Engineer: What is the target, and where does the binder sit?

Analyst: It is an acyl carrier protein from Oscillospiraceae. A nanobody is modelled against a mostly helical, strongly acidic surface with a hydrophobic patch. All structures here are computed, and the effects on binding are predicted from them, not measured.

Engineer: The target sequence is: MNHTETLEKLEKIFHDYKDDLKPGELKPETTFEELDFDSLDVVDLMMACEDEFGVQIPEDAELKTVQDLLNLIEKTEA

The starting nanobody is: QVQLVESGGGLVQPGGSLRLSCAASGFSISGYPMNWYRQVPGQGLEWVTSIYLRGYARYADSVKGRFTVSRDNPKSTVSLQMNSLKPEDTGVYYCMARALSYYGNLHWGQGTQVTVSS

Predicted starting complex, target first:
């Protein structure tokens, strides 16, 4: 799966998770703090991504931005 | 001893409703994504819904808008409200607790039968 396709699927997950997310608000550089997500929100998104992409994301992964999550998904898909 | 026990299954007419319950013991569900699967006659296990730590829920397309999953962490229970039931919803419904790590332990209940028939 290429980077653009992964981002599109990830955007859908985020939009489903946060229903007030506007189109274009989610970018690779967007931080979870900017979205007003706490550590439990990040864990939920991580686990939803594991389920959606069929990947394993290390539980000690340090995730601050959407790009961090994209990187982990693409790395574990390999 | 970790245990999940489903209840609330039964026979219901098409268009009816049922509320399934899943009671957990031996662990705190507050740290686990909780799931419902169903075994439909003649098919394998089908994912129905998942509910995550903060209450975010995902649903299979076949049940969206009809089923609502919820969790009550203090009572260690998960519920599945099933509305507008169809004969295609007939099956054995299983509760499952997913570990935080993808390779972690999975805990399954024994199942509860739901039959939707005239």
């Amino acid at each position: 799966m290429n980077h653009t396709e992964t981002l599109e699927k990830l955007e859908k997950i985020f939009h489903d998770y946060k229903d007030d997310l506007k189109p274009g608000e989610l970018k690779p550089e967007t931080t979870f703090e900017e979205l007003d997500f706490d550590s439990l929100d990040v864990v939920d998104l991580m686990m939803a991504c594991e389920d959606e992409f069929g990947v394993q994301i290390p539980e000690d992964a340090e995730l601050k931005t959407v790009q961090d999550l994209l990187n982990l998904i693409e790395k574990t898909e390999a | 001893q970790v245990q999940l026990v489903e209840s609330g299954g039964g026979l219901v007419q098409p268009g009816g409703s049922l509320r399934l319950s899943c009671a957990a013991s031996g662990f705190s569900i507050s740290g686990y994504p909780m799931n419902w699967y169903r075994q439909v006659p003649g098919q394998g296990l089908e994912w129905v819904t998942s509910i995550y730590l903060r209450g975010y829920a995902r649903y299979a397309d076949s049940v969206k808008g009809r089923f609502t999953v919820s969790r009550d962490n203090p009572k260690s229970t998960v519920s599945l409200q099933m509305n507008s039931l169809k004969p295609e919803d007939t099956g054995v419904y299983y509760c499952m607790a997913r570990a935080l790590s993808y390779y972690g332990n999975l805990h399954w209940g024994q199942g509860t039968q739901v039959t939707v028939s005239s």

Numbering is sequential along each chain, with no antibody scheme. Each mutant is made from, and compared with, the best design so far, the template. What do p.Tyr52Met in CDR2 and p.Leu100Val in CDR3 do?

Analyst: Predicted affinity falls sharply. Binder Tyr52 lies against target Asp44, Met47 and Ala48 and hydrogen-bonds to Asp51, while binder Leu100 also meets Met47. Methionine lacks the ring and hydroxyl, and valine has less reach than leucine. The mutant cannot be placed reliably, so its contacts are unknown and any explanation is an inference.

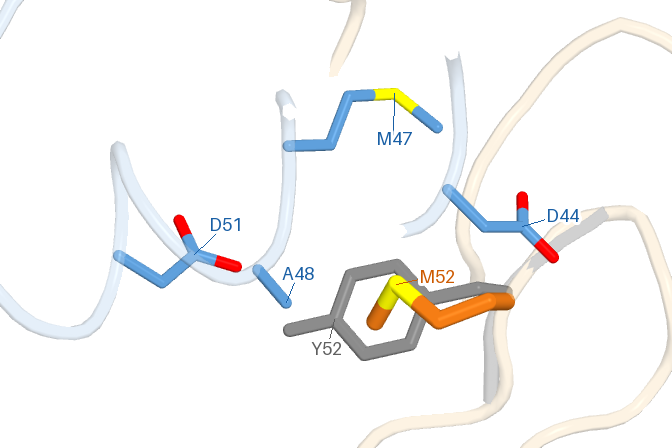
p.Tyr52Met is overlaid on the template pose near target Asp44, Met47, Ala48 and Asp51, with the old side chain gray, the new orange and the target's residues blue. Here and below, any dashes link polar atoms that lie close in one sampled model; the description keeps to bonds found in a majority of the models.

Engineer: What about p.Leu53Phe with p.Tyr56Asn, both in CDR2?

Analyst: The predicted effect is negative. Binder Leu53 touches target Val43, Asp44 and Met47, and binder Tyr56 rests on target Asp16 and Tyr17. No dependable pose emerges, but phenylalanine may crowd the first patch while asparagine covers less of the second.

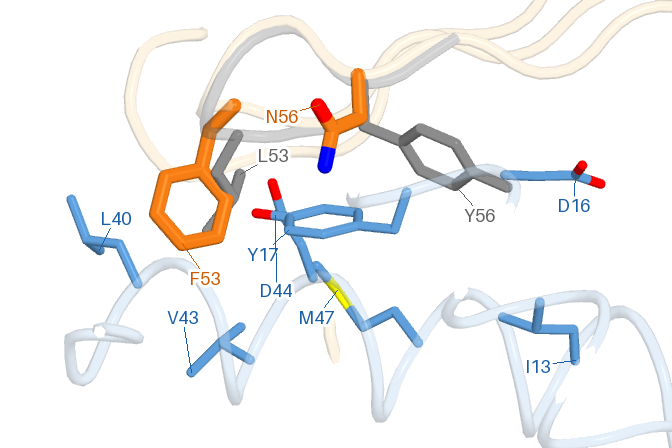
p.Leu53Phe and p.Tyr56Asn are overlaid near target Asp16, Tyr17, Val43 and Met47.

Engineer: And p.Arg98Lys, p.Leu100Pro and p.Tyr102Leu in CDR3?

Analyst: Predicted affinity is about unchanged, so the template stays. Binder Arg98 touches target Met47 and forms salt bridges with Glu50 and Asp51, whereas lysine holds no lasting contact. Proline still meets Met47, and the new leucine keeps tyrosine's contact with target Gln56 while adding Val55. Binder Arg54 also gains packing against target Asp41. These gains may offset the lost bridges.

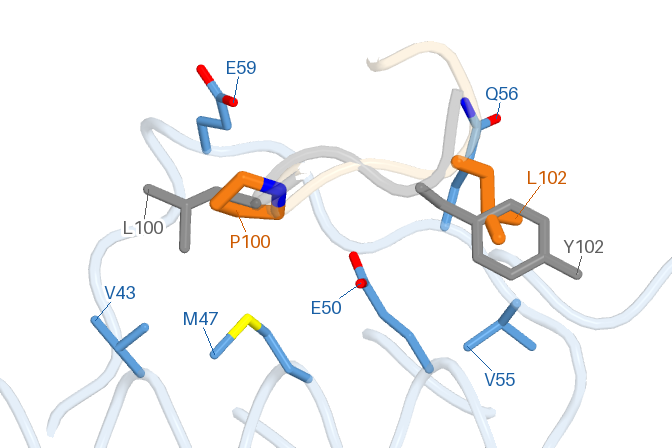
p.Tyr102Leu and p.Leu100Pro appear with target Met47, Val55 and Gln56.

Engineer: How do p.Arg54Pro in CDR2 and p.Tyr103Ile in CDR3 fare?

Analyst: They have a strongly negative predicted effect, with no trustworthy pose. Binder Arg54 pairs with target Asp38 and Asp41, touches Leu40, and hydrogen-bonds through its backbone to Asp44. Proline has neither the charge nor a backbone NH. Isoleucine, meanwhile, has no polar side chain to offer target Gln56, the hydrogen-bond partner of binder Tyr103. Either change could contribute.

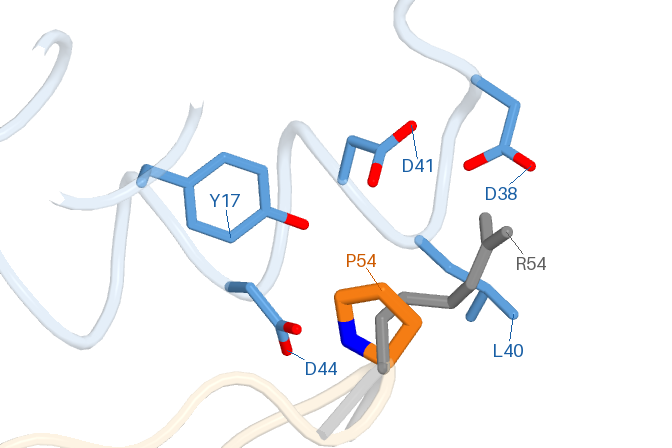
p.Arg54Pro is overlaid near target Asp38, Leu40, Asp41 and Asp44.

Engineer: What happens with p.Leu53Arg and p.Arg58Val in CDR2?

Analyst: Predicted affinity falls, and the binder's placement is uncertain. Valine cannot keep the salt bridge from binder Arg58 to target Glu52. The new arginine preserves the net charge, but probably puts it beside hydrophobic target Val43 and Met47, where leucine seems better suited.

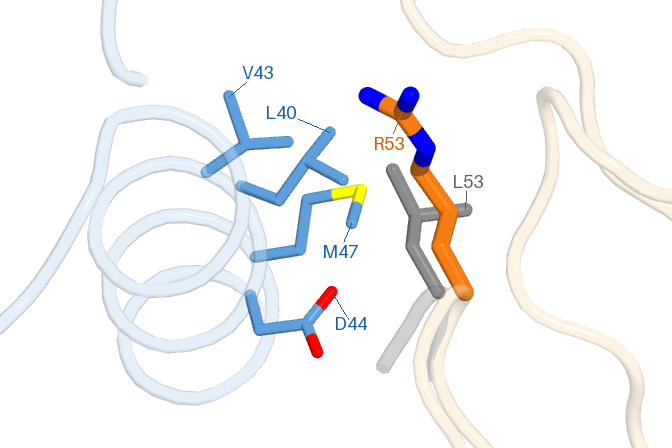
p.Leu53Arg is overlaid near target Leu40, Val43, Asp44 and Met47.

Engineer: And p.Tyr52Lys with p.Tyr102Asn?

Analyst: The fall in predicted affinity is large, and no reliable pose remains. Lysine might seem a match for target Asp44 and Asp51, but it offers no flat ring to cover Met47 and Ala48. Asparagine also gives the binder less surface to lay against target Gln56.

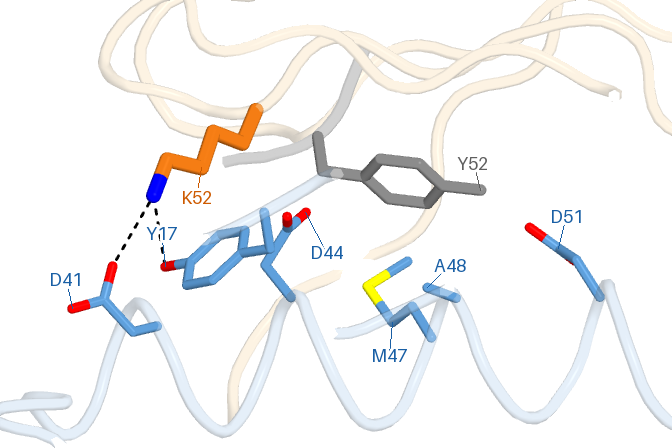
p.Tyr52Lys appears with target Asp44, Met47, Ala48 and Asp51.

Engineer: What about p.Leu53Lys with p.Tyr56Met?

Analyst: This pair has a negative predicted effect. The new contacts are unresolved, but lysine would bring charge to leucine's place by target Val43 and Met47. Methionine is hydrophobic, yet its flexible chain may fit target Asp16 and Tyr17 less well than a ring.

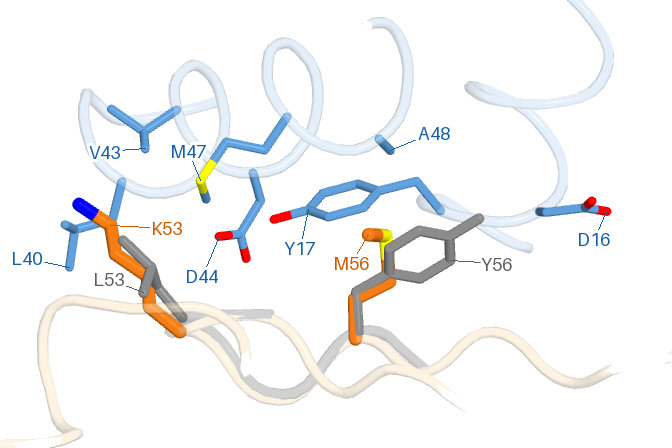
p.Leu53Lys and p.Tyr56Met are overlaid near target Asp16, Tyr17, Val43 and Met47.

Engineer: What comes of p.Tyr52Ser, p.Tyr102Gln and p.Tyr103Leu together?

Analyst: Predicted affinity falls steeply, leaving no credible pose. Serine keeps a hydroxyl but is probably too short to reach target Asp51 or cover Met47. The CDR3 rings that lie against target Gln56 disappear too, so the loss cannot be assigned to one site.

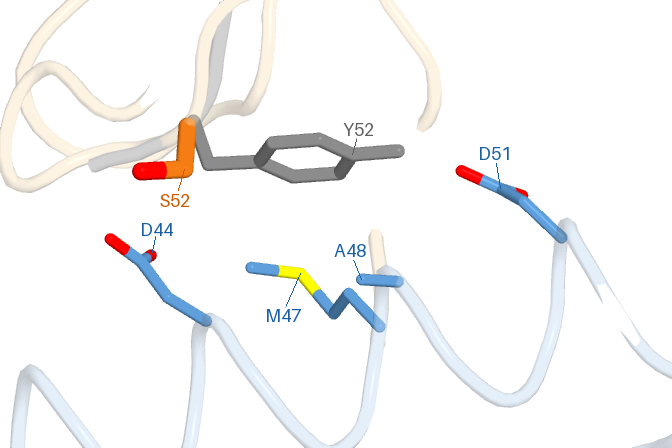
p.Tyr52Ser is overlaid near target Asp44, Met47, Ala48 and Asp51.

Engineer: And p.Tyr52Leu, p.Arg98Lys and p.Tyr102His?

Analyst: The predicted effect is strongly negative, and the interface is undefined. Leucine is hydrophobic but cannot replace tyrosine's hydrogen bond to target Asp51, and histidine offers Gln56 a smaller ring. An earlier mutant tolerates the same lysine, which points toward binder position 52, although the accompanying substitutions differ.

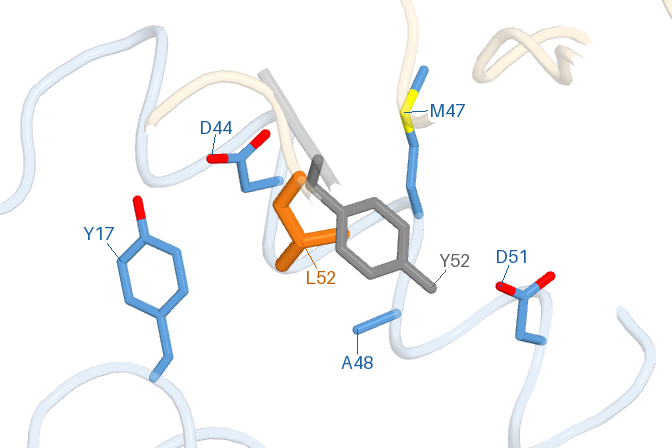
p.Tyr52Leu appears with target Asp44, Met47, Ala48 and Asp51.

Engineer: How about p.Leu53Ser with p.Tyr56Asp?

Analyst: Predicted affinity falls a long way, with no settled pose. Serine removes most of the hydrophobic surface facing target Val43 and Met47. Aspartate replaces a ring with a negative charge near target Asp16, where repulsion is plausible.

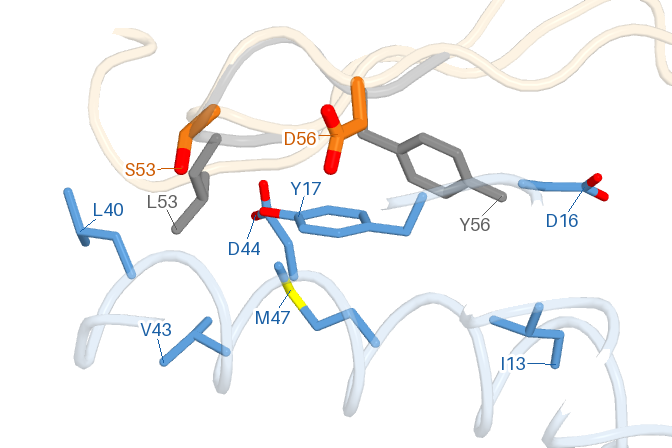
p.Leu53Ser and p.Tyr56Asp are overlaid near target Asp16, Tyr17, Val43 and Met47.

Engineer: What do p.Tyr52Ile and p.Tyr56Arg give?

Analyst: A large negative predicted effect. Arginine could in principle pair with target Asp16, but there is no dependable pose to support that. The binder gives up aromatic packing at both target Tyr17 and Met47, and isoleucine's branched side chain cannot hydrogen-bond to Asp51.

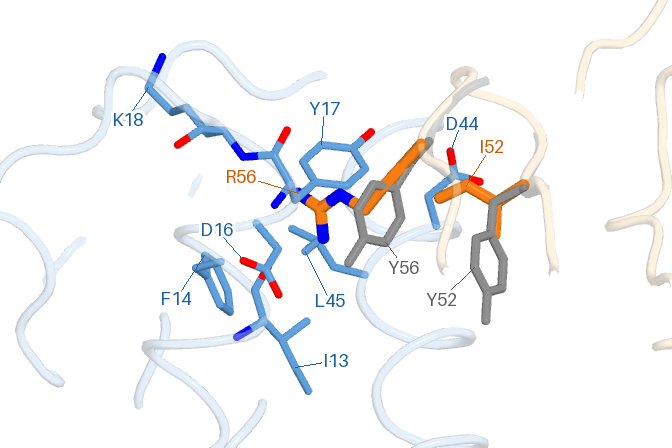
p.Tyr52Ile and p.Tyr56Arg are overlaid near target Asp16, Tyr17 and Asp44.

Engineer: And p.Tyr56Asp with p.Leu100Phe?

Analyst: Here predicted affinity falls sharply, and the contacts cannot be assigned. Aspartate again risks repelling target Asp16, while phenylalanine may be too bulky for leucine's place at target Met47. Both mutants with this aspartate fare very poorly, though neither isolates it.

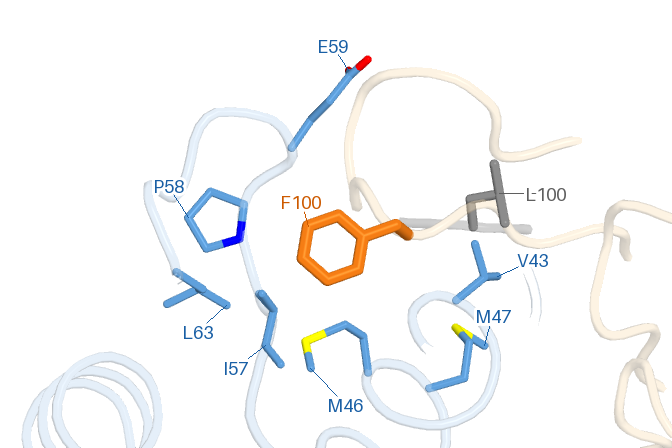
p.Leu100Phe appears with target Val43, Met46, Met47 and Glu59.

Engineer: What about p.Tyr103Gly with p.Asn105Pro in CDR3?

Analyst: Predicted affinity rises, and this mutant becomes the template. Glycine gives up tyrosine's packing and hydrogen bond with target Gln56, and binder position 105 has no lasting contact before or after. However, binder Ser101 now hydrogen-bonds to target Glu59, and the backbone of binder Tyr102 to target Gln56. Glycine frees the backbone and proline restricts it, so together they may reshape the loop and bring these neighbours into reach.

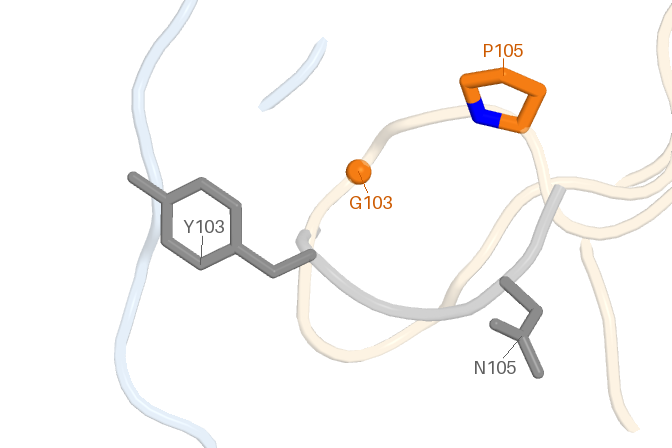
p.Tyr103Gly and p.Asn105Pro are shown with the old binder overlaid on the new pose and no target residue close enough to draw.

Engineer: On that template, what do p.Tyr56Phe, p.Arg98Tyr and p.Ser101Gly do?

Analyst: Their predicted effect is strongly negative, without a reliable pose. Tyrosine lacks the charge that binder Arg98 offers target Glu50 and Asp51. Glycine removes the serine that bonds to target Glu59, and phenylalanine drops the hydroxyl from a ring touching target Asp16, Tyr17 and Ala48. Their shares cannot be separated.

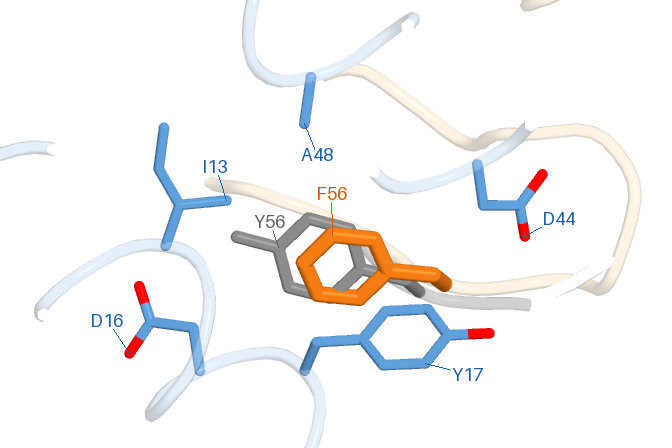
p.Tyr56Phe appears with target Asp16, Tyr17 and Ala48.

Engineer: And p.Gly55Ala, p.Tyr56Arg and p.Arg98Phe?

Analyst: Predicted affinity falls heavily, and placement is again uncertain. Binder Gly55 in CDR2 only grazes target Asp44, but an added methyl could strain the turn. The mutant also loses the ring against target Tyr17 and the positive charge facing Glu50 and Asp51.

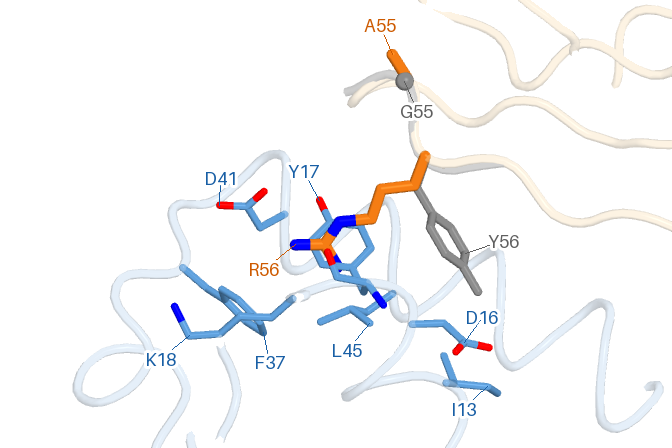
p.Tyr56Arg and p.Gly55Ala are overlaid near target Asp16, Tyr17 and Asp41.

Engineer: What about p.Pro33Ala in CDR1, with p.Ser101Gly and p.Gly103Tyr?

Analyst: The predicted effect is positive, and all three enter the template. Alanine keeps proline's contact with target Met47. Binder Gly101 exchanges serine's bond to target Glu59 for a backbone hydrogen bond to Glu50, while the restored binder Tyr103 makes no persistent contact.

Elsewhere, binder Arg58 and Arg98 gain hydrogen bonds to the backbones of target Ala48 and Met47 respectively, and binder Leu100 reaches target Met46. Binder Arg54 loses its packing on target Asp44, and binder Tyr102 its backbone bond to target Gln56. The loops seem to settle differently, with no single substitution demonstrably responsible. The result also suggests that p.Ser101Gly alone does not explain its earlier mutant's fall.

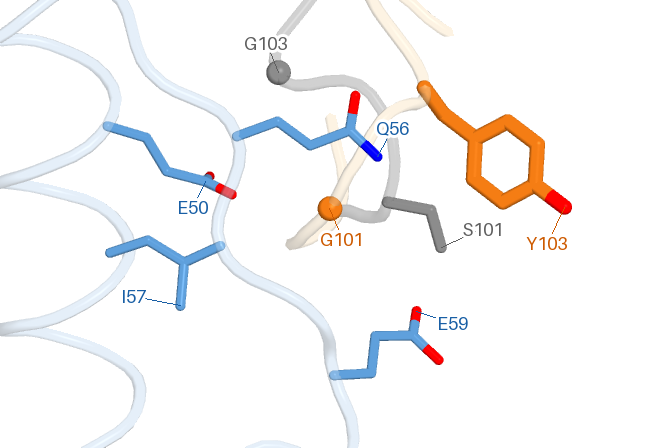
p.Ser101Gly and p.Gly103Tyr appear with target Glu50, Gln56 and Glu59.

Engineer: How do p.Arg98Ser and p.Tyr102Leu fare?

Analyst: Predicted affinity falls. Serine only brushes target Met47, losing arginine's hydrogen bond to that backbone and its salt bridges with Glu50 and Asp51. Leucine scarcely reaches target Gln56. Binder Leu100 gains contact with target Glu50, apparently too little compensation. Unlike the earlier neutral mutant with this leucine, this one has no positive charge at binder position 98, which may account for some of the difference.

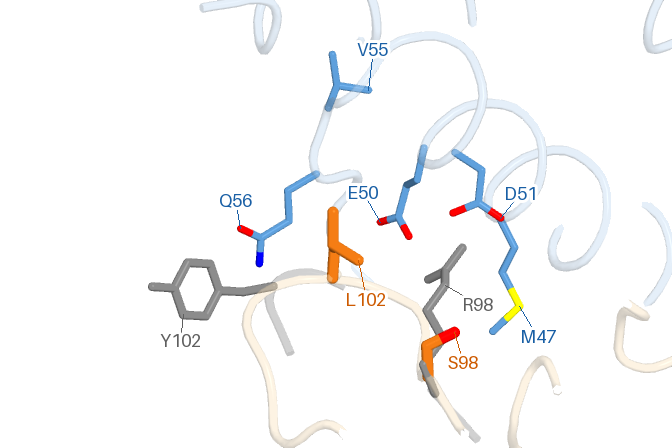
p.Arg98Ser and p.Tyr102Leu appear with target Met47, Glu50, Asp51 and Gln56.

Engineer: And p.Tyr52Ala with p.Arg58Tyr?

Analyst: The predicted effect is negative and large, with no convincing pose. Alanine probably leaves a gap over target Asp44, Met47, Ala48 and Asp51. The new tyrosine cannot reproduce arginine's salt bridge to target Glu52, and may also miss the Ala48 backbone.

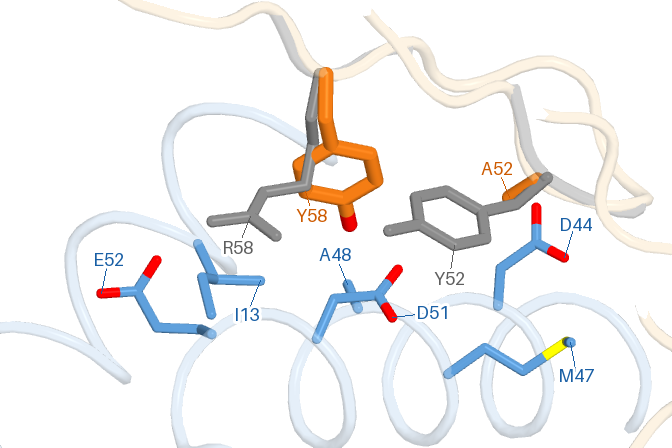
p.Arg58Tyr and p.Tyr52Ala are overlaid near target Met47, Ala48, Asp51 and Glu52.

Engineer: What about p.Gly104Glu with p.Leu106Gly in CDR3?

Analyst: Predicted affinity rises, and both substitutions are kept. Neither position holds a stable contact with the target, before or after. Over in CDR2, binder Arg54 gains packing against target Asp41 and Asp44. An indirect effect through loop shape is possible, but the contacts do not explain how it arises.

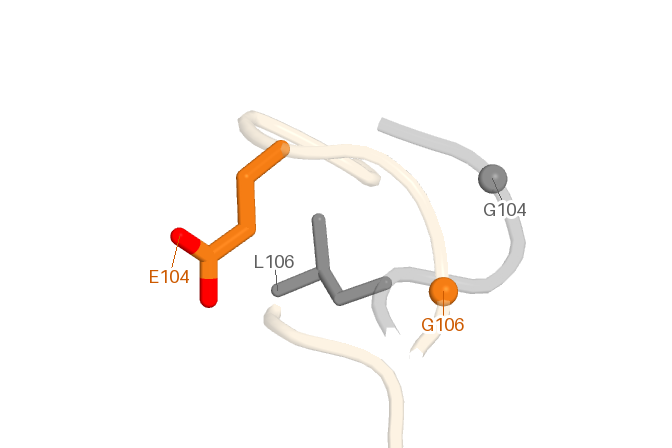
p.Gly104Glu and p.Leu106Gly are shown with the old binder overlaid on the new pose and no target residue close enough to draw.

Engineer: Which design is best overall?

Analyst: That last mutant, with a confidently modelled interface and predicted affinity far above the start. It carries p.Pro33Ala, p.Ser101Gly, p.Gly104Glu, p.Asn105Pro and p.Leu106Gly, with position 103 back to tyrosine.

Its sequence is: QVQLVESGGGLVQPGGSLRLSCAASGFSISGYAMNWYRQVPGQGLEWVTSIYLRGYARYADSVKGRFTVSRDNPKSTVSLQMNSLKPEDTGVYYCMARALGYYEPGHWGQGTQVTVSS

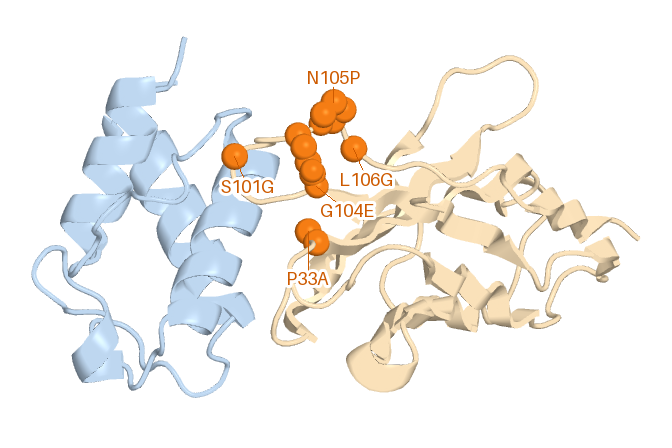
The final complex shows the target in pale blue and the binder in pale orange, with side chains that differ from the start as orange spheres.

Engineer: So what does this target want from a binder?

Analyst: The predictions favor hydrophobic cover over target Met47, surrounded by partners for the acidic residues. Binder Ala33, Tyr52, Leu53 and Leu100 provide the cover. Tyr52 combines a ring with a hydrogen bond to target Asp51, and every mutant replacing it falls sharply in predicted affinity. Binder Tyr56 supplies another ring at target Asp16 and Tyr17.

Positive charge is favored in particular places: binder Arg54 at target Asp38 and Asp41, binder Arg58 at target Glu52, and binder Arg98 at target Glu50 and Asp51. Lysine at 98 is tolerated in one combination.

The gains all leave CDR2 intact and involve glycine or proline changes in CDR3, often at positions without direct contact. In the resulting loop, binder Gly101 bonds to target Glu50, binder Tyr102 meets target Asp51 and Gln56, and binder Tyr103 rests on target Glu59.

Because substitutions always come in groups, rules for single positions remain inferences. Within that limit, the predictions favor keeping the binder's tyrosines at 52 and 56, leucine at 53 and interface arginines. They argue against an acid at 56, an uncharged residue at 98, and trading packing residues for positive charges merely because the target is acidic.